# Substitutions in a nanobody against a DUF402 protein

The target was a DUF402 domain-containing protein from Actinomycetes. Its site combined aromatic and charged residues on strands with neighbouring loops and a helical segment.

Target sequence: MSDRRWRPGETVVERFHRPDGSIGQIHPLRVLEDDGRVLLAWLPAGTPIVGSRLADGRLMRDAPLEQRFRIPRVPVADSWHGASTLRRIPEDEWSSVWWFFDLEGRFKNWYVNLEIPLGRTPGAVDRIDGVLDVVVERDGSWRWDDEDEAEAALEVGRLTLDQFDRLRAEGERIGALAERGAYPFDGTGTDFRPDAGWPAPELPAELSPRSGGGSAPARR

Starting nanobody: EVQLVESGGGVVQPGGSLRLSCAASGFIDSIGIAYWYRQAAGIERELIADITSGGTTDYVDSVKGRFTISRDNSENTMYLQMNSLRAEDTGLYYCAALILLVDEPSDFYWGQGTLVTVSS

The two are predicted to dock like this:
Amino acid sequence: MSDRRWRPGETVVERFHRPDGSIGQIHPLRVLEDDGRVLLAWLPAGTPIVGSRLADGRLMRDAPLEQRFRIPRVPVADSWHGASTLRRIPEDEWSSVWWFFDLEGRFKNWYVNLEIPLGRTPGAVDRIDGVLDVVVERDGSWRWDDEDEAEAALEVGRLTLDQFDRLRAEGERIGALAERGAYPFDGTGTDFRPDAGWPAPELPAELSPRSGGGSAPARR
Amino acid sequence: EVQLVESGGGVVQPGGSLRLSCAASGFIDSIGIAYWYRQAAGIERELIADITSGGTTDYVDSVKGRFTISRDNSENTMYLQMNSLRAEDTGLYYCAALILLVDEPSDFYWGQGTLVTVSS
Repeated sequence: MSDRRWRPGETVVERFHRPDGSIGQIHPLRVLEDDGRVLLAWLPAGTPIVGSRLADGRLMRDAPLEQRFRIPRVPVADSWHGASTLRRIPEDEWSSVWWFFDLEGRFKNWYVNLEIPLGRTPGAVDRIDGVLDVVVERDGSWRWDDEDEAEAALEVGRLTLDQFDRLRAEGERIGALAERGAYPFDGTGTDFRPDAGWPAPELPAELSPRSGGGSAPARR
Repeated sequence: EVQLVESGGGVVQPGGSLRLSCAASGFIDSIGIAYWYRQAAGIERELIADITSGGTTDYVDSVKGRFTISRDNSENTMYLQMNSLRAEDTGLYYCAALILLVDEPSDFYWGQGTLVTVSS
């Protein structure tokens, strides 16, 4: 368990690591609550993030499935589009639960990002994205998302068989909670409104691709 | 790449009905939430209805009971059935989609719009 505990109103980042040790996406979050084990935080739509592209410049969704995990990724400046998210990120569970809110602030559904926890560092909660996800609807119905990508990831070693089995077991556990209407799918958080006085979280300057100050090539 | 193309707009009398369609190309099965927005002249674009990938719908109060959003996964098409139309429903209607991706941030796509005019 991490000793790190963040206070309400702080900015922390969720960092998504790749198995080769490189950093993938980075999402700045506004801390709402943190007991040292479970972080509850907010990411509003439109917030600048560090996204990724394939090294050949394509978005992952534009590449054939067999190429998506074989071509290296590069970080890019991007934005979190479309839906604001309240996120529950536990240190000891292989998932985080995202409440999706539309641009009018209405709760829509849950997206459960299956993840491998890596603990915390100062200012960051560190996870490996599990590729496989679960979508939970307000009525408790649920389904897998991205099963074909998770299988492709397994085939090329992006996920080991043990990791894939544990991620699937976590998704089954989440599905059972959803079917029972158990927390976090019991209505808790679905009326959340961000504090009007809190600004959107910002990427720390040292993590931004455009403000890195490093040895960026003169030509790219 | 996802492209969204609306159709079905036109001129209708008050009390009439129209059915708008939004044809999606590309990765329709990965669309997490599909939306309909409208924009009247001189007014900001407003969300009016949406539907999740699992079929859960939401509406703003001004259209609730009159409009129905739906999806047909076999046709890669989203619909807005508009009944009991009123003059204030006149405007440009856009479909939109939120795409959820594994290794990328969520991405939001807009259609180009289809015009609905309600006049006698």

Every structure and effect here came from a model that predicts and rates the interface, and nothing was measured. Numbering is sequential along each chain and follows no antibody scheme. Each variant was compared with its parent, the best design up to that point.

## 1. E104G

The predicted binding outlook for E104G was negative. In the parent, CDR3 Glu104 lay against target Leu59 and Met60, hydrogen-bonded to the Met60 backbone and formed a salt bridge with Arg61. Glycine has no side chain to do this work, which may be why the variant could not be placed reliably.

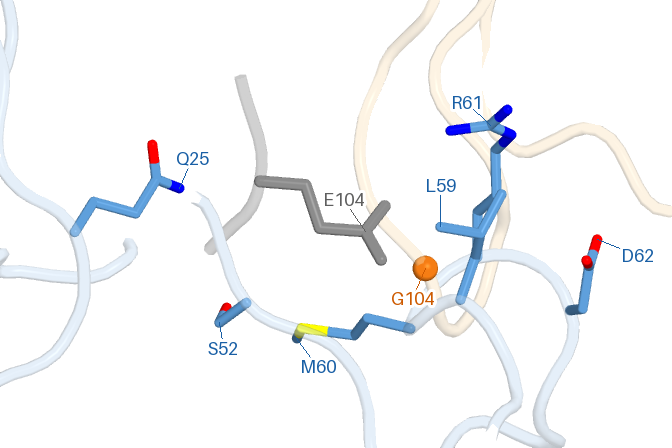
E104G laid onto the parent's pose, with the old side chain gray, the new residue orange and target residues, including Leu59, Met60 and Arg61, blue. Throughout, dashed lines are the polar contacts of just the one model drawn; the text follows the consensus of the predictions, so the two can differ.

## 2. D107I

Grafting D107I onto the parent loosened its predicted grip. CDR3 Asp107 had touched target Arg61 and paired with its charge, a pairing isoleucine cannot make. The variant's pose was uncertain, so that explanation remained an inference.

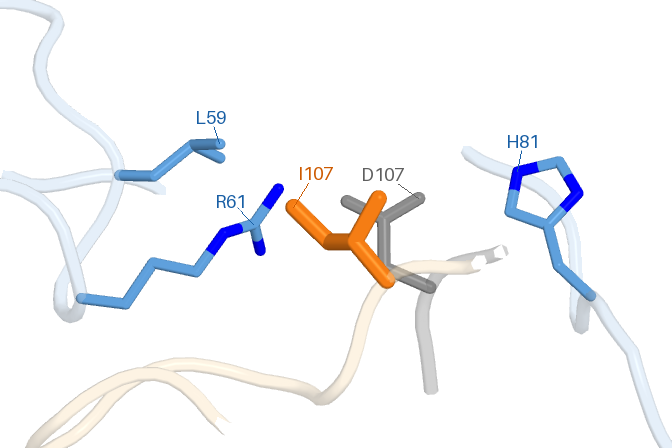
D107I laid onto the parent's pose, near target Leu59, Arg61 and His81.

## 3. G32L

Introduced into the parent, G32L produced a large gain in predicted binding. CDR1 Gly32 had made no consistent contact, whereas leucine reached target Phe100, Tyr111 and Val135. Covering this hydrophobic patch probably outweighed losses elsewhere, including a backbone hydrogen bond from binder Asp103 to target Gln25. G32L was carried forward.

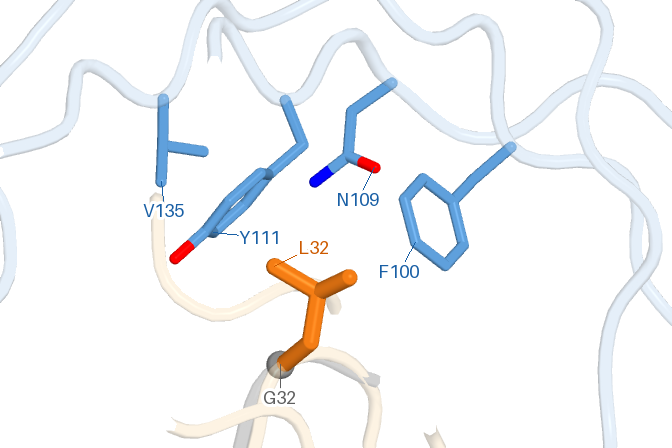
G32L with target Phe100, Asn109, Tyr111 and Val135.

## 4. S106F

For S106F, the computed outlook was unfavorable. CDR3 Ser106 had hydrogen-bonded to target Trp80 and to the backbone of His81. Phenylalanine gave up those bonds and nestled among target Trp80, Trp98, Phe100 and Tyr111, while binder Leu100 lost touch with Trp80. The added aromatic packing apparently did not repay what it displaced.

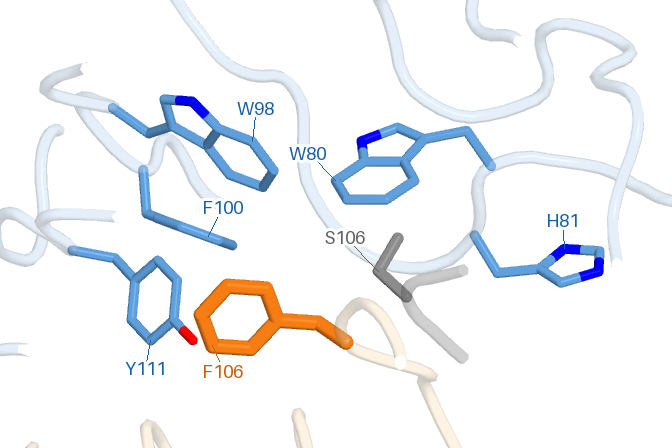
S106F with target Trp80, His81, Trp98, Phe100 and Tyr111.

## 5. F27Y/F108L

Adding F27Y/F108L tightened the parent's modelled grip. In CDR1, Phe27 had only grazed target Arg68 and Glu149, while tyrosine rested against Asp62, a polar neighbour that may suit it. In CDR3, Leu108 touched target Gly82 as phenylalanine had. Neither substitution was tested alone, so the credit could not be divided. Both were kept.

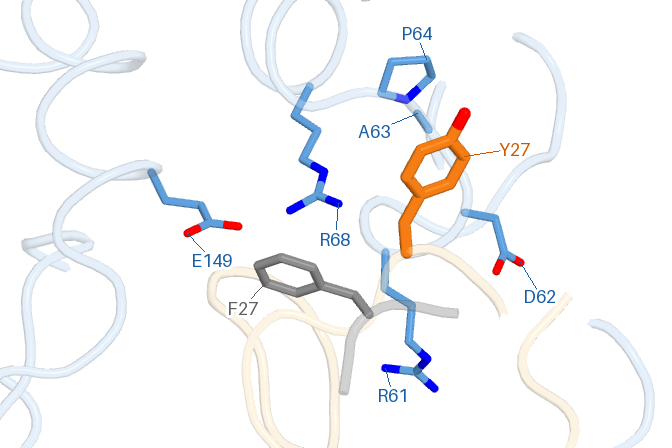
F27Y with target Asp62, Ala63, Pro64, Arg68 and Glu149.

## 6. L100Y

L100Y produced essentially no net change in predicted binding. CDR3 Leu100 had contacted target Trp80, Phe100 and Tyr111, and tyrosine exchanged Phe100 for Trp98. This aromatic surface seemed to accept either side chain, and the parent kept leucine.

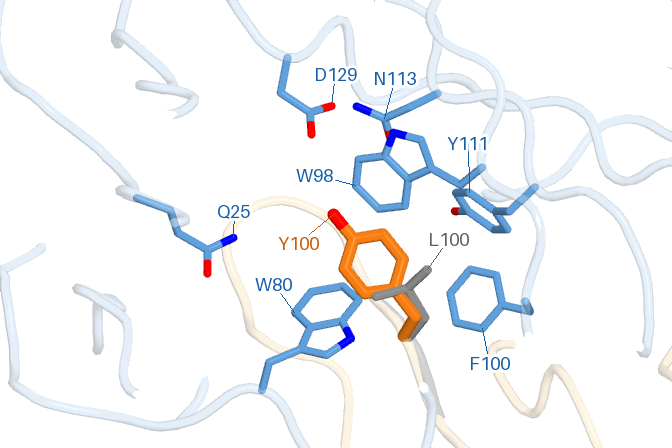
L100Y with target Trp80, Trp98, Phe100 and Tyr111.

## 7. E104D

The predicted outlook for E104D was positive. Aspartate preserved glutamate's packing on target Leu59, Met60 and Arg61, its hydrogen bonds to the Met60 and Arg61 backbone, and the Arg61 salt bridge. Its own backbone also bonded to target Gln25. The shorter acid may have let the loop sit more comfortably, and this variant became the parent.

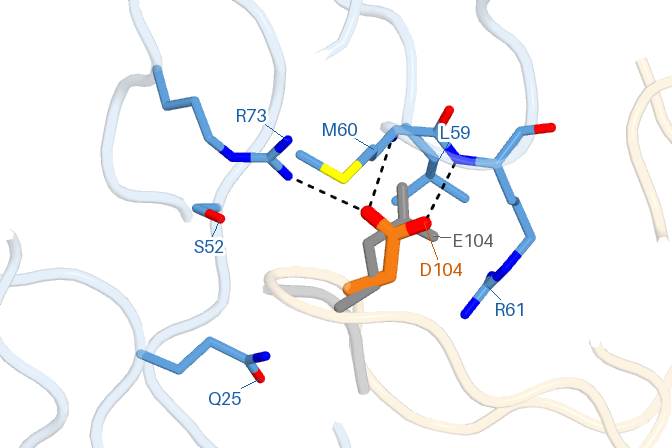
E104D with target Gln25, Leu59, Met60 and Arg61.

## 8. D58K

Grafting D58K onto the parent greatly loosened its computed grip. CDR2 Asp58 had formed salt bridges with target Lys108 and Arg138. Lysine would put a positive charge beside both, making repulsion a likely cause, although no dependable pose emerged to show it.

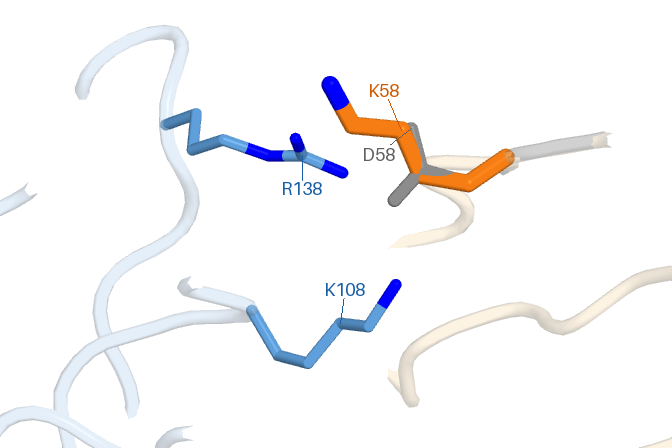
D58K laid onto the parent's pose, near target Lys108 and Arg138.

## 9. S30N

Introducing S30N left predicted binding about where it was. CDR1 Ser30 had just brushed target Asp146, and asparagine made a hydrogen bond to Asp145. Such a bond often merely replaces one to water, which could explain the lack of benefit. Serine stayed.

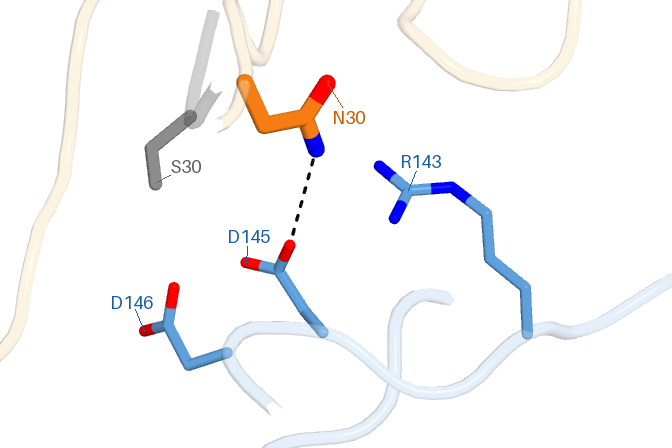
S30N with target Arg143, Asp145 and Asp146.

## 10. L101V

The modelled outlook for L101V was neutral. Like CDR3 Leu101, valine touched target Met60 and Arg61, though it no longer reached Glu149. Binder Pro105 meanwhile regained contact with target Ile49. A smaller hydrophobic residue seemed sufficient, but it was not carried forward.

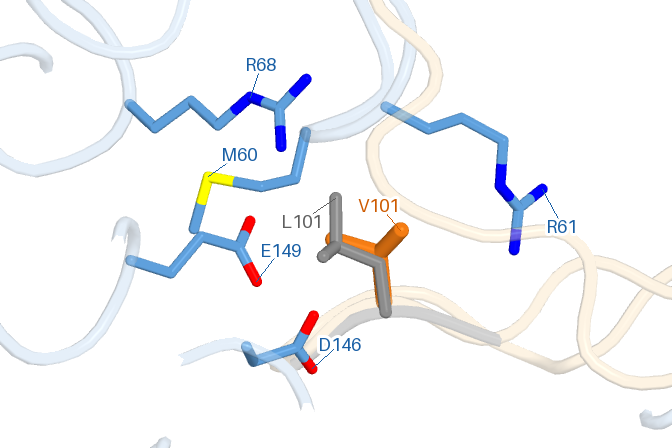
L101V with target Met60, Arg61 and Glu149.

## 11. D104L

Placing D104L in the parent sharply weakened its predicted hold. Aspartate's packing, hydrogen bonds and salt bridge along target Leu59 to Arg61 disappeared, and leucine only skimmed Gln25. The two side chains have similar branched shapes, which suggested that the carboxylate itself mattered.

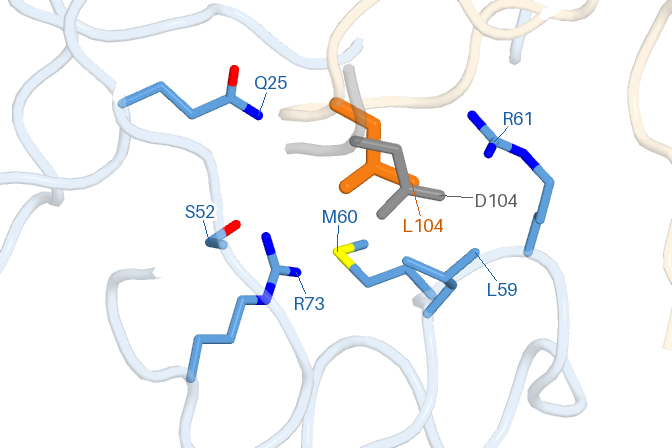
D104L with target Gln25, Leu59, Met60 and Arg61.

## 12. D104G

D104G produced a loss in computed binding. Glycine retained the backbone hydrogen bond to target Gln25 but none of aspartate's contacts with Leu59, Met60 and Arg61. As with E104G, removing the acidic side chain was the likely cost.

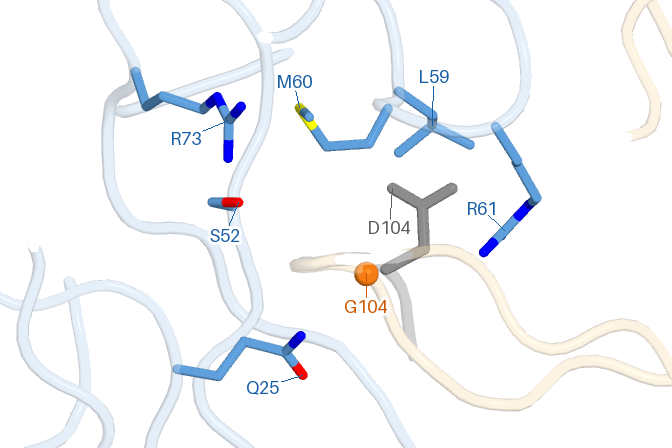
D104G with target Gln25, Leu59, Met60 and Arg61.

## 13. D104P

For D104P, the predicted outlook was strongly negative. Proline also kept only the backbone bond to target Gln25, so its own contacts did not explain why it fared worse than glycine. Perhaps a nonpolar side chain, whether proline or leucine, added a penalty beyond losing the acid.

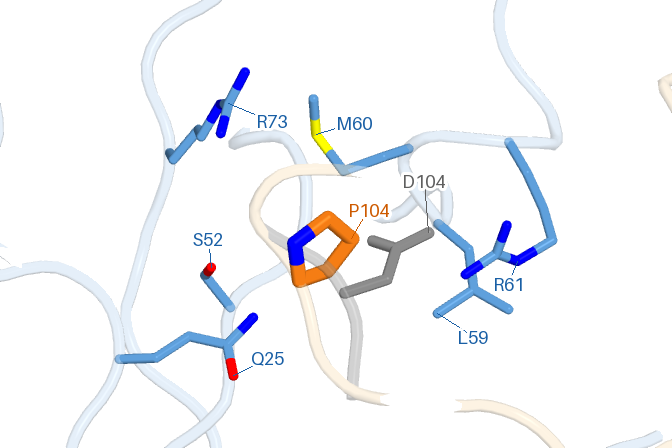
D104P with target Gln25, Leu59, Met60 and Arg61.

## 14. S106G/D107A

Grafting S106G/D107A onto the parent loosened its modelled grip considerably. Binder Ser106 had leaned on target Trp80 and hydrogen-bonded to the His81 backbone, while binder Asp107 by now lay against His81. Both replacements made only glancing contact with target Arg61 and His81. This variant alone could not show which substitution was responsible.

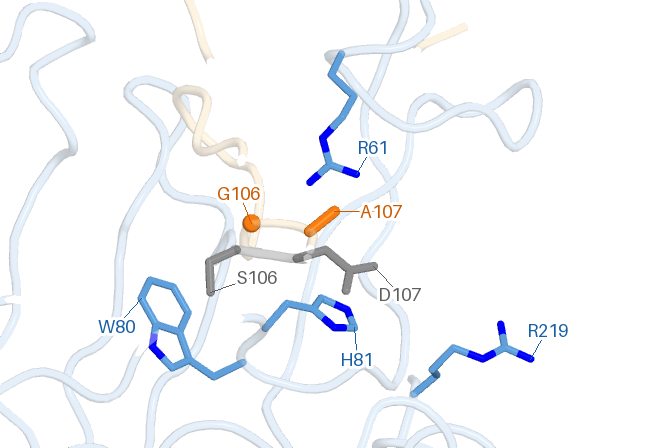
S106G/D107A with target Arg61, Trp80 and His81.

## 15. S106G

Introduced alone, S106G produced a large loss in predicted binding. The bond between the binder's backbone and that of target His81 survived, but serine's side-chain hydrogen bond and its Trp80 contact did not. Glycine may also have made the loop too flexible. S106G was therefore enough for a large loss, leaving the effect of D107A unresolved.

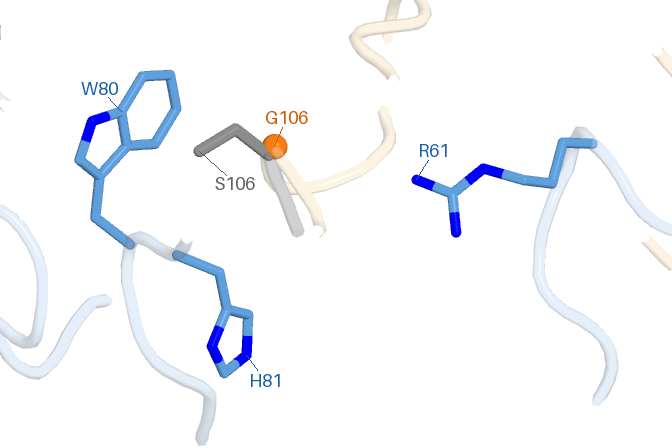
S106G with target Arg61, Trp80 and His81.

## 16. G54K

The computed outlook for G54K was very poor. CDR2 Gly54 had hydrogen-bonded through its backbone to target Glu137. Although lysine might seem a natural partner for that acid, the variant yielded no trustworthy pose. The loop may have needed glycine's backbone geometry or lacked room for a side chain.

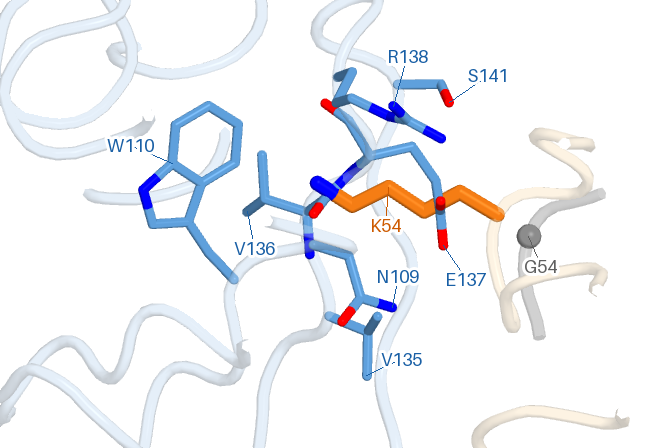
G54K laid onto the parent's pose, near target Asn109, Val135, Glu137 and Arg138.

## The best design and what the target wants

The best design was variant 7, carrying F27Y/G32L/E104D/F108L. Its interface was modelled with confidence, and its predicted binding was far better than that of the start.

Final sequence: EVQLVESGGGVVQPGGSLRLSCAASGYIDSILIAYWYRQAAGIERELIADITSGGTTDYVDSVKGRFTISRDNSENTMYLQMNSLRAEDTGLYYCAALILLVDDPSDLYWGQGTLVTVSS

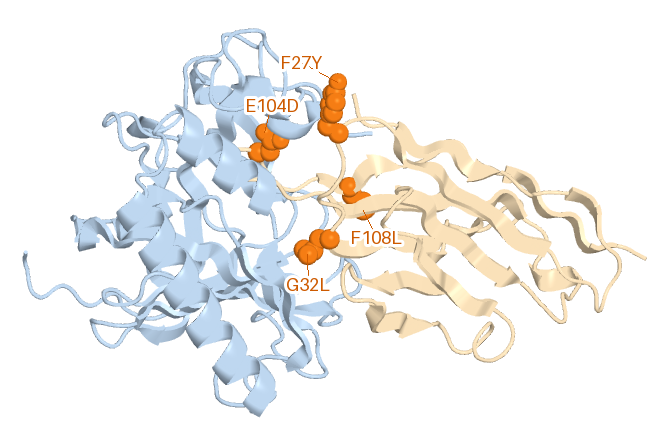
The whole final complex, with the target pale blue, the binder pale orange and side chains that differ from the start as orange spheres.

The predictions favored hydrophobic cover for the target's aromatic strands. Leucine at binder position 32 supplied it over target Phe100, Tyr111 and Val135, with leucine or tyrosine at binder position 100 alongside.

In CDR3, they favored an acid at 104, preferably aspartate, to engage target Arg61 and the adjoining backbone, and serine at 106 to hydrogen-bond with the backbone of target His81. In CDR2, they favored Asp58 facing target Lys108 and Arg138, and Gly54 beside target Glu137. Binder Tyr27 and Leu108 helped as a pair, while positions 30 and 101 tolerated conservative changes.

The predictions argued against removing the acid at binder position 104, putting glycine or phenylalanine at 106, and putting lysine at 54 or 58. Isoleucine at 107 was also unfavorable, at least in the starting design.